# Designing a minibinder for an alkaline proteinase inhibitor/Omp19 domain protein

The target is the alkaline proteinase inhibitor/outer membrane lipoprotein Omp19 domain-containing protein from Pseudovibrio.

Target sequence: MIGQALLFSTAVAAGIAFSEATEAASDNSACPAFVAGEWYNPDPELHDLSSIELEVSCEYQSPYIKARVKTSCRPRDCSWGWSDGYLHHSGLILLEYGGIFKSQRLNVRPGQNRLEVFMKTTVHGNESKNLQRNFILLRD

Starting binder: MARLVLPNYDGEIAEEIYRRFNKAFEALSEKYGPEEALEILMEYGDYDEDDDEIVVSPDDEDEYYVIDAGGIVEA

This is the structural model for those sequences.
Amino acid sequence: MIGQALLFSTAVAAGIAFSEATEAASDNSACPAFVAGEWYNPDPELHDLSSIELEVSCEYQSPYIKARVKTSCRPRDCSWGWSDGYLHHSGLILLEYGGIFKSQRLNVRPGQNRLEVFMKTTVHGNESKNLQRNFILLRD
Amino acid sequence: MARLVLPNYDGEIAEEIYRRFNKAFEALSEKYGPEEALEILMEYGDYDEDDDEIVVSPDDEDEYYVIDAGGIVEA
């Protein structure tokens, strides 16, 4: 018990405190604090998913997730604003955005250094234009 | 003209959204006529929640429109 390998974990506390919180999370529901921050599509085509910003709170028994999604528009990205994310027990983060012209549903699978995103777009008033696309988002 | 279905809005909020849509439709109709303007808006329109603007980004060329409550503000 005295020779626990965790000694290097405590020695890292001088660098960045977030690694301590990730390892010391007491909730077995696997609060995904590591996913917080901004994630970008490196090469979005027009109307593609461009970025997701995630906020994660692990204060209580259940994590709270908020997300701001942007899609590629001209002359600049269009923001869908902030919405609550739902953390599925499989580890997927489910996002839904409604809008005047379109609705977006995103299944976000966090990985070590990327998000794998399945995005379903519903075009209001013309279901023949509905689309499904996959994206890989990276940190800067 | 197809009627938009606006999820999760009450009547007053829906009226504000329709007014913003109608402003964009009026502005584009001056350039394209009403039939083509509606097609462009429905296919290429997006709403920006942060700036409260309608952005229209057609696939062809580098053409775009940014439309707020007062009309086209960028093109």
């Amino acid at each position: 018990m005295i020779g626990q390998a965790l000694l290097f974990s405590t020695a890292v506390a001088a660098g960045i405190a977030f690694s301590e919180a990730t390892e010391a999370a007491s909730d077995n529901s696997a609060c995904p604090a590591f996913v917080a921050g901004e994630w970008y599509n490196p090469d979005p085509e027009l109307h593609d998913l461009s970025s997701i910003e995630l906020e994660v709170s692990c204060e209580y028994q259940s994590p709270y997730i908020k997300a701001r999604v942007k899609t590629s528009c001209r002359p600049r990205d269009c923001s869908w604003g902030w919405s609550d994310g739902y953390l599925h027990h499989s580890g997927l983060i489910l996002l839904e955005y409604g809008g005047i012209f379109k609705s977006q549903r995103l299944n976000v699978r966090p990985g070590q250094n990327r998000l794998e995103v399945f995005m379903k777009t519903t075009v209001h008033g013309n279901e023949s234009k509905n689309l499904q696309r996959n994206f890989i988002l990276l940190r800067d | 003209m197809a009627r938009l279905v606006l999820p999760n809005y009450d009547g007053e909020i829906a009226e504000e959204i329709y007014r913003r849509f109608n402003k964009a439709f009026e502005a584009l109709s001056e350039k394209y006529g009403p039939e083509e303007a509606l097609e462009i808006l429905m296919e290429y329109g997006d709403y920006d929640e942060d700036d409260d603007e309608i952005v229209v980004s057609p696939d062809d060329e580098d053409e775009y429109y940014v439309i707020d409550a007062g009309g086209i503000v960028e093109a």

All structures and outcomes here are a model's predictions, plausible but unverified by experiment.

## Variant 1

What follows from changing the binder's L to M at position 4 and D to Y at position 59? These loop residues graze target I100 and target L46, H47 and R74, respectively.

Prediction: The variant ranks worse than the starting design, which remains the incumbent. Binder P58 and E63 lose backbone hydrogen bonds to target R74, perhaps because tyrosine disturbs their loop.

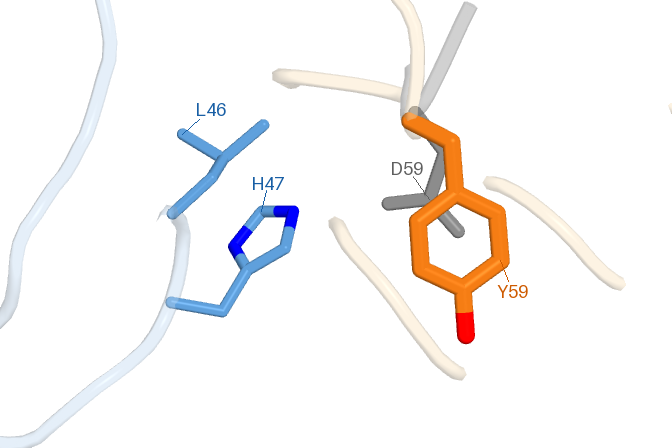
D to Y at position 59 beside target L46 and H47, with the old side chain gray, the new orange and target residues blue. Dashes in these pictures mark polar contacts in a single prediction; the text counts only contacts that most of the models share.

## Variant 2

Binder P7 brushes target G98 and G99, Y44 brushes target H47, and E74 forms a salt bridge with target R76. What about P to V at position 7, Y to R at 44 and E to D at 74?

Prediction: Predicted binding is greatly reduced. D74, possibly too short, loses the bridge, although binder D51 and E53 form replacements. Binder S57 also loses its hydrogen bonds to target H47 and R74.

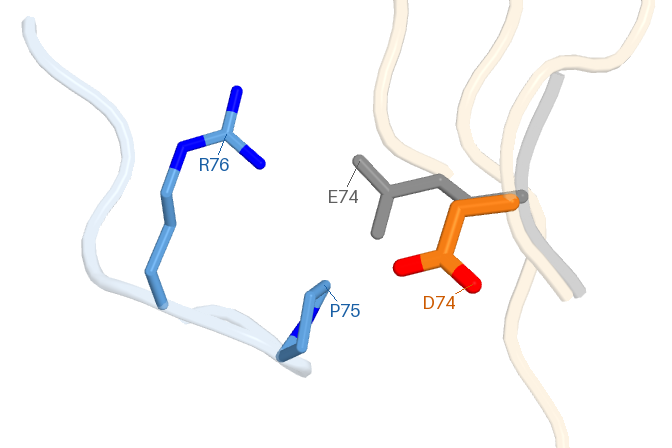
E to D at position 74, with target P75 and R76.

## Variant 3

How do L to H at position 4, I to V at 17 and Y to R at 64 fare? Binder L4 skims target I100, helical I17 packs against it, and Y64 rests on target R74 and P75.

Prediction: They rank far worse, and no reliable complex emerges. Reduced nonpolar packing or repulsion from target R74 could contribute.

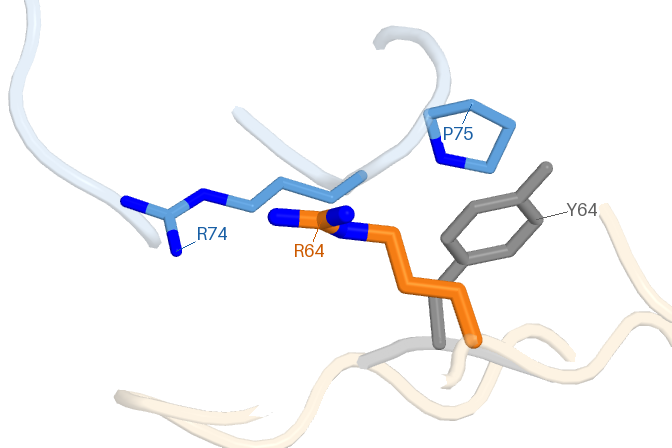
Y to R at position 64, with target R74 and P75.

## Variant 4

Binder L4 and Y44 lie lightly against target I100 and H47, respectively, while V66 packs on target P75. What comes of L to E at position 4, Y to F at 44 and V to A at 66?

Prediction: The variant ranks far worse. F44 packs against target H47, but E4 and A66 make no lasting contact, and binder E74 loses its salt bridge. Alanine may be too small to cover target P75.

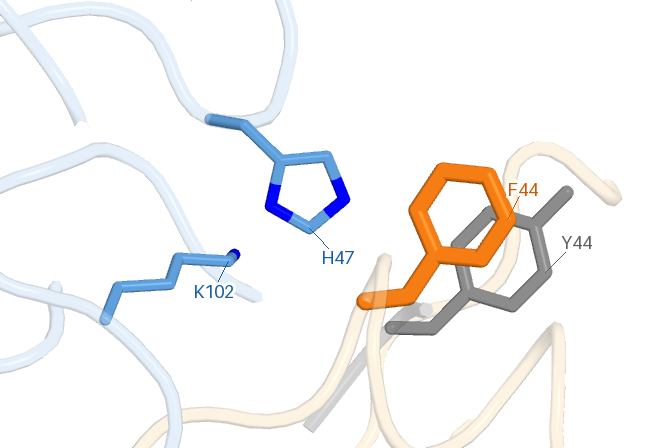
Y to F at position 44, with target H47 and K102.

## Variant 5

What happens with E to K at position 43 and V to P at 56? Helical binder E43 pairs with target K129, and strand residue V56 grazes target R74.

Prediction: Predicted binding is sharply reduced, with no dependable placement. Lysine would face a like charge, and proline could break the strand's hydrogen bonding.

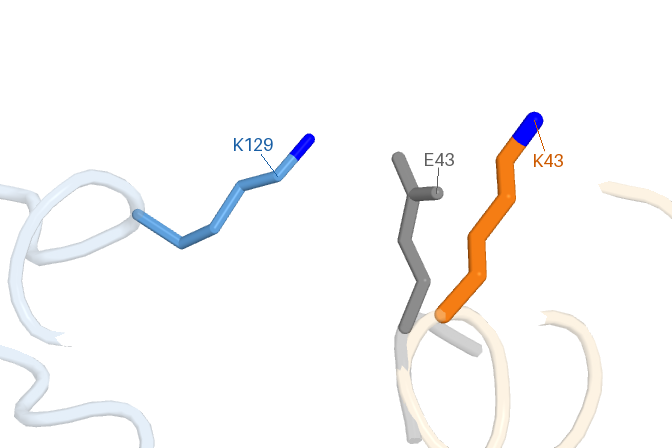
E to K at position 43, laid onto the incumbent's pose, with target K129.

## Variant 6

Binder P7 skims target G98 and G99, S57 hydrogen-bonds to target H47 and R74, and E74 pairs with target R76. How do P to L at position 7, S to W at 57 and E to Y at 74 compare?

Prediction: They rank far worse, leaving the binder's position uncertain. Tryptophan may crowd serine's site, and tyrosine cannot form the salt bridge.

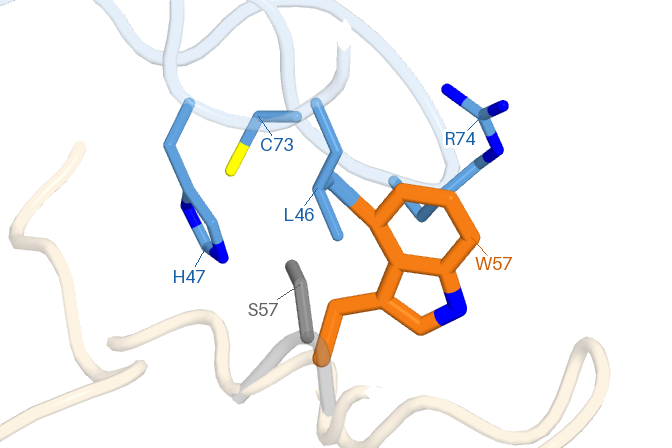
S to W at position 57, with target L46, H47, C73 and R74.

## Variant 7

Binder strand residues Y47, V55 and V66 pack against target I100, C78 and P75, respectively. What results from Y to L at position 47, V to L at 55 and V to I at 66?

Prediction: Predicted binding is much reduced. L55 reaches further, adding target C73, P75 and R76, and I66 keeps its contact. However, L47 leaves target I100, and binder L41 and I54 leave target F101, suggesting a looser hold on that hydrophobic pair.

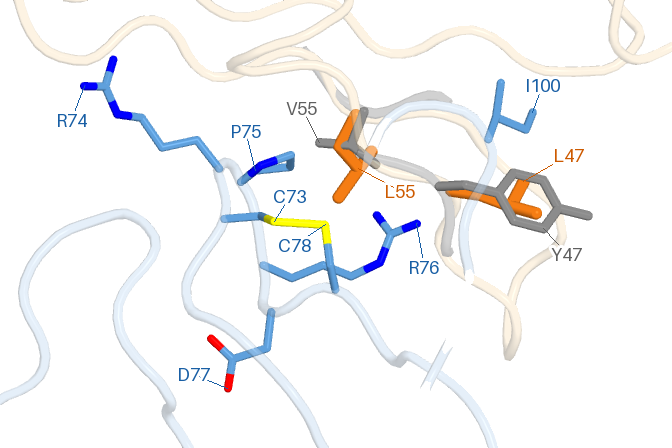
V to L at position 55 and Y to L at 47, with target C73 through C78 and I100.

## Variant 8

What do M to E at position 42 and D to E at 46 do? Helical binder M42 packs on target F101, while strand residue D46 touches target C73 and C78 and pairs with target K102.

Prediction: The variant ranks better and becomes the incumbent. E42 still packs on target F101. E46 trades the salt bridge for hydrogen bonds to target T71 and W80, plausibly through its longer reach, and binder E43 gains a backbone hydrogen bond to target K102. Neither edit can be credited alone.

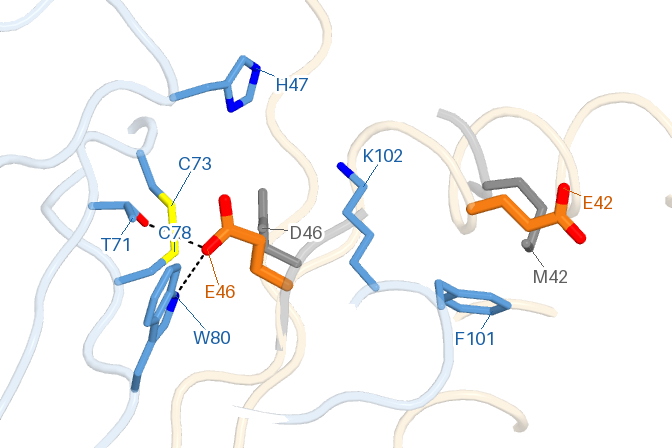
D to E at position 46 and M to E at 42, with target H47, T71, C73, C78, W80, F101 and K102.

## Variant 9

Binder I17 packs against target I100, Y18 grazes it, and D59 brushes target L46, H47 and R74. What about I to E at position 17, Y to K at 18 and D to P at 59?

Prediction: Predicted binding is improved, and all three edits carry forward. E17 still packs against target I100, binder I13 settles onto target G99 and I100, and binder E46 gains a hydrogen bond to target H47. Proline may also steady its loop.

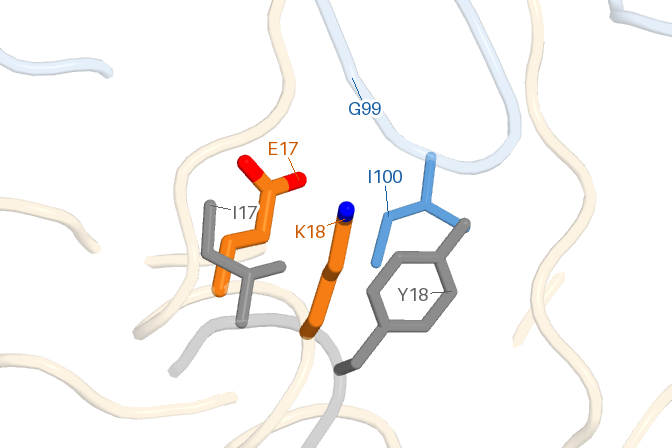
I to E at position 17 and Y to K at 18, with target G99 and I100.

## Variant 10

How do F to P at position 21, L to Y at 38 and E to K at 63 perform? Binder F21 covers target I100 and F101, L38 meets target F101, and E63's backbone bonds to target R74.

Prediction: The variant ranks far worse. Y38 keeps its contact, but P21 leaves target F101, binder E17 leaves target I100, and K63 disengages. Proline may distort the first helix, and lysine may repel target R74.

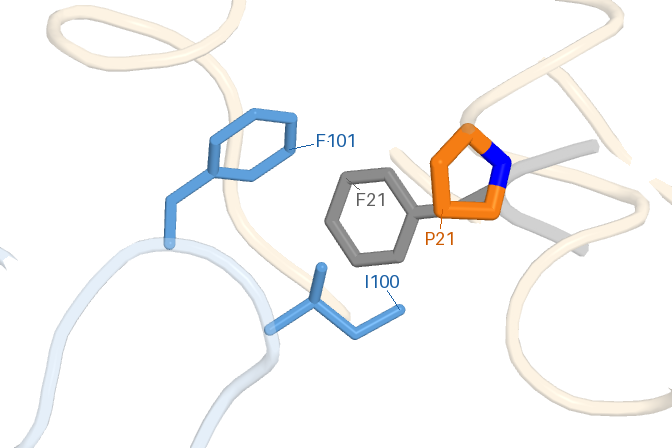
F to P at position 21, with target I100 and F101.

## Variant 11

Binder E16 has no lasting target contact, while D60's backbone hydrogen-bonds to target R74. What follows from E to S at position 16 and D to P at 60?

Prediction: Predicted binding is reduced. S16 stays clear of the target and P60 merely grazes target R74. The lost bond and lost negative charge are possible causes.

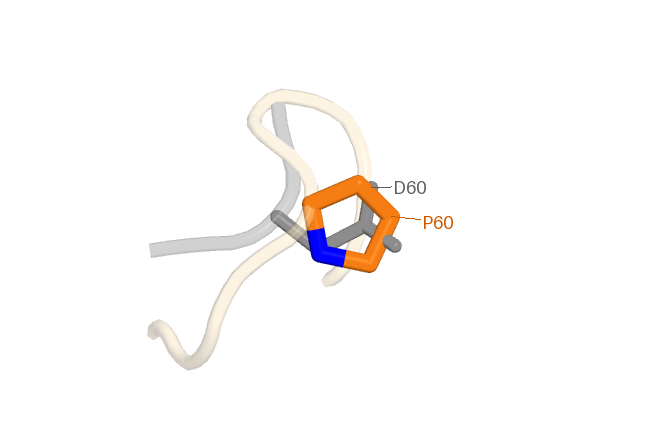
D to P at position 60, with no target residue near enough to draw.

## Variant 12

What comes of Y to K at position 9, E to K at 46 and S to I at 57? Binder Y9 makes no stable contact, E46 hydrogen-bonds to target H47, T71 and W80, and S57 to target H47 and R74.

Prediction: The variant ranks far worse and cannot be placed reliably. Lysine cannot accept hydrogen bonds as glutamate does, and isoleucine lacks serine's hydroxyl, so both polar anchors probably suffer.

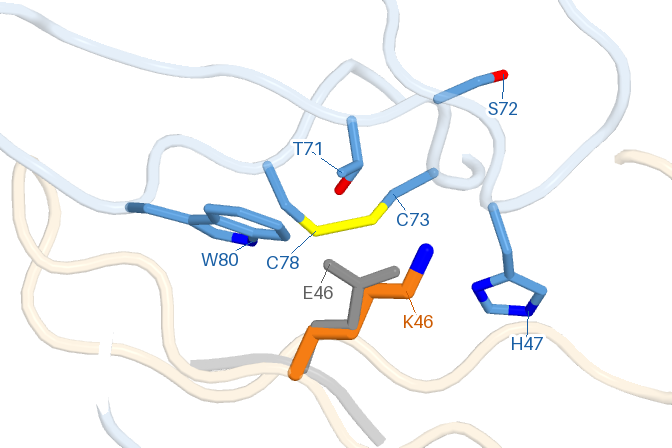
E to K at position 46, laid onto the incumbent's pose, with target H47, T71, S72, C73, C78 and W80.

## Variant 13

Binder L38 packs on target F101, while the backbones of E49 and P58 bond to target S79 and R74, respectively. How do L to H at position 38, E to Q at 49 and P to A at 58 fare?

Prediction: Predicted binding is essentially unchanged, and the incumbent stays. H38 only brushes target F101, but binder P7 now packs there. Q49 and A58 keep their bonds, presumably because these use the backbone.

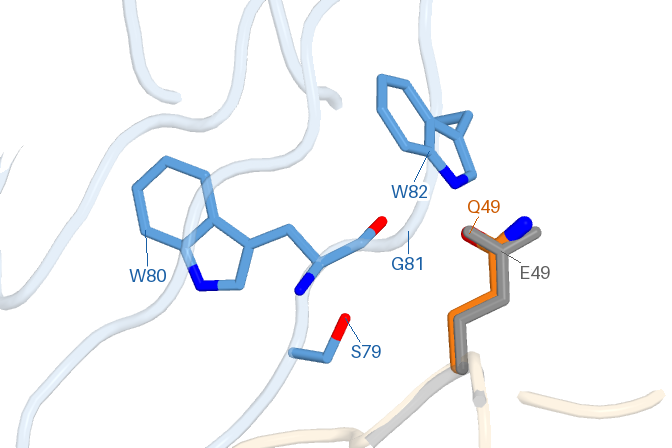
E to Q at position 49, with target S79, W80, G81 and W82.

## Variant 14

What happens with D to Q at position 48, E to A at 49 and S to A at 57? Binder D48 and E49 hydrogen-bond to target S79, and S57 to target H47 and R74.

Prediction: Predicted binding is greatly reduced. The bonds to target S79 and H47 survive, but A57, lacking a hydroxyl, loses the one to target R74's backbone. Removing two acids near target arginines may also hurt.

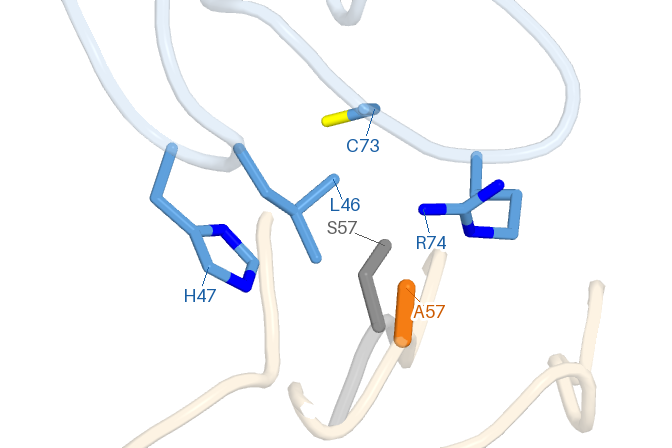
S to A at position 57, with target L46, H47, C73 and R74.

## Variant 15

Binder F21 covers target I100 and F101, L41 skims target F101, and E63's backbone bonds to target R74. What about F to W at position 21, L to V at 41 and E to S at 63?

Prediction: The variant ranks far worse. W21 keeps both contacts, but binder E17 and L38 lose theirs, perhaps displaced by the larger ring. S63 loses its hydrogen bond.

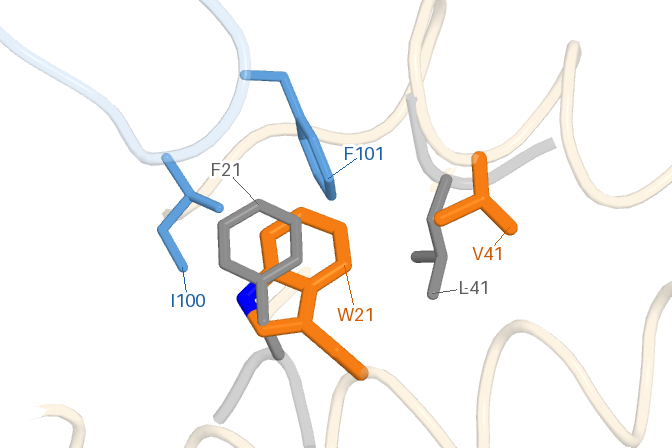
F to W at position 21 and L to V at 41, with target I100 and F101.

## Variant 16

What results from L to H at position 41, Y to F at 44 and E to A at 46? Binder L41 grazes target F101, Y44 packs on target H47, and E46 bonds to target H47, T71 and W80.

Prediction: The variant ranks far worse, with no trustworthy complex. Losing glutamate's hydrogen bonds is a likely contributor, though the other edits could matter too.

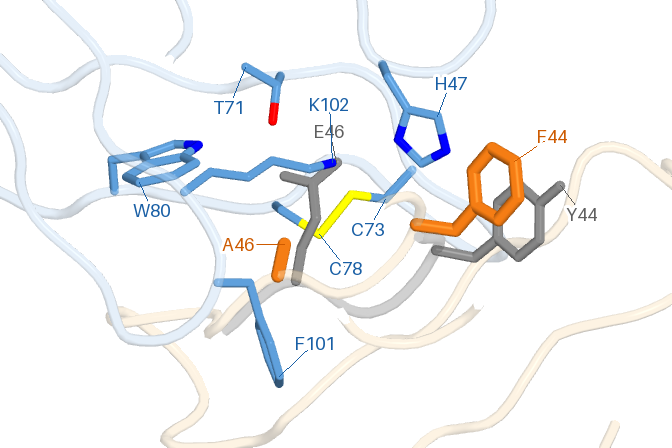
E to A at position 46 and Y to F at 44, with target H47, T71, C73, C78, W80, F101 and K102.

## Variant 17

Binder A2 makes no lasting contact, F21 covers target I100 and F101, and L38 meets target F101. How do A to P at position 2, F to A at 21 and L to Y at 38 compare?

Prediction: Predicted binding is improved, making this the incumbent. A21 barely reaches target I100, while Y38 and binder P7 pack on target F101. Binder Y9 gains a hydrogen bond to target S103, and E42 one to target K102. Y38 also appears in variant 10, so it is insufficient alone; alanine may make room for it while preserving the helix.

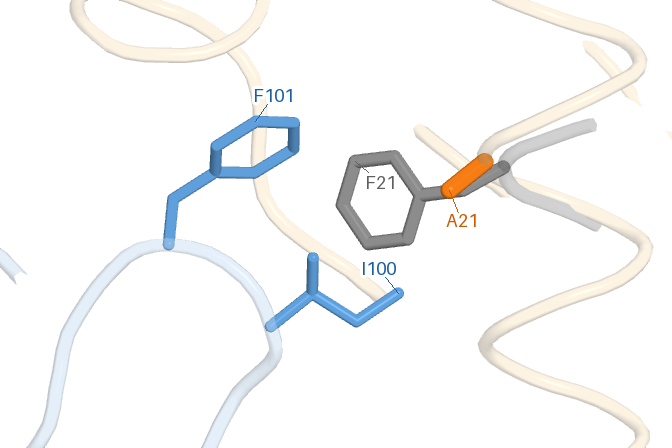
F to A at position 21, with target I100 and F101.

## What the target wants

The best design combines the edits of variants 8, 9 and 17 and ranks far better than the start.

Final binder: MPRLVLPNYDGEIAEEEKRRANKAFEALSEKYGPEEAYEILEEYGEYDEDDDEIVVSPPDEDEYYVIDAGGIVEA

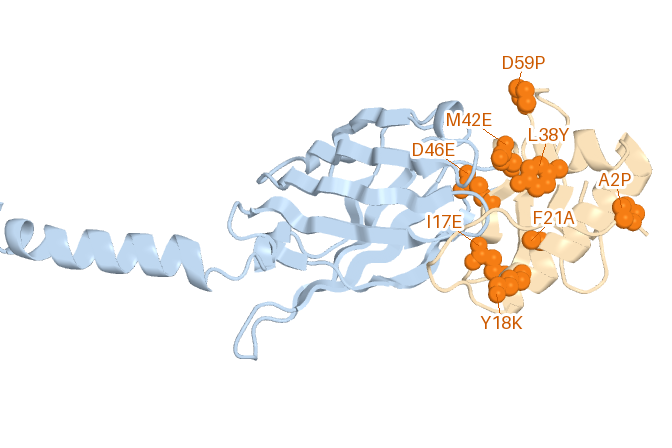
The final complex, with the target pale blue, the binder pale orange and changed side chains as orange spheres.

The predictions favor glutamate at binder position 46, reaching target H47, T71 and W80, and serine at 57, bonding to target H47 and R74. Binder residues 48 to 50 hold target S79, and the backbone of the loop from 58 to 63 holds target R74. Acids at binder 42 and 43 meet target K129, and those at 50 and 74 meet target R68 and R76.

Target I100 and F101 favor nonpolar cover, supplied by binder L4, P7, I13, Y38, L41 and the carbon chains of E17, K18 and E42, with room left by A21. Binder V55, Y64 and V66 cover target C78 and P75.

Although grouped edits blur individual effects, the predictions argue against removing or reversing those negative charges, replacing serine 57, and placing proline or tryptophan at binder position 21.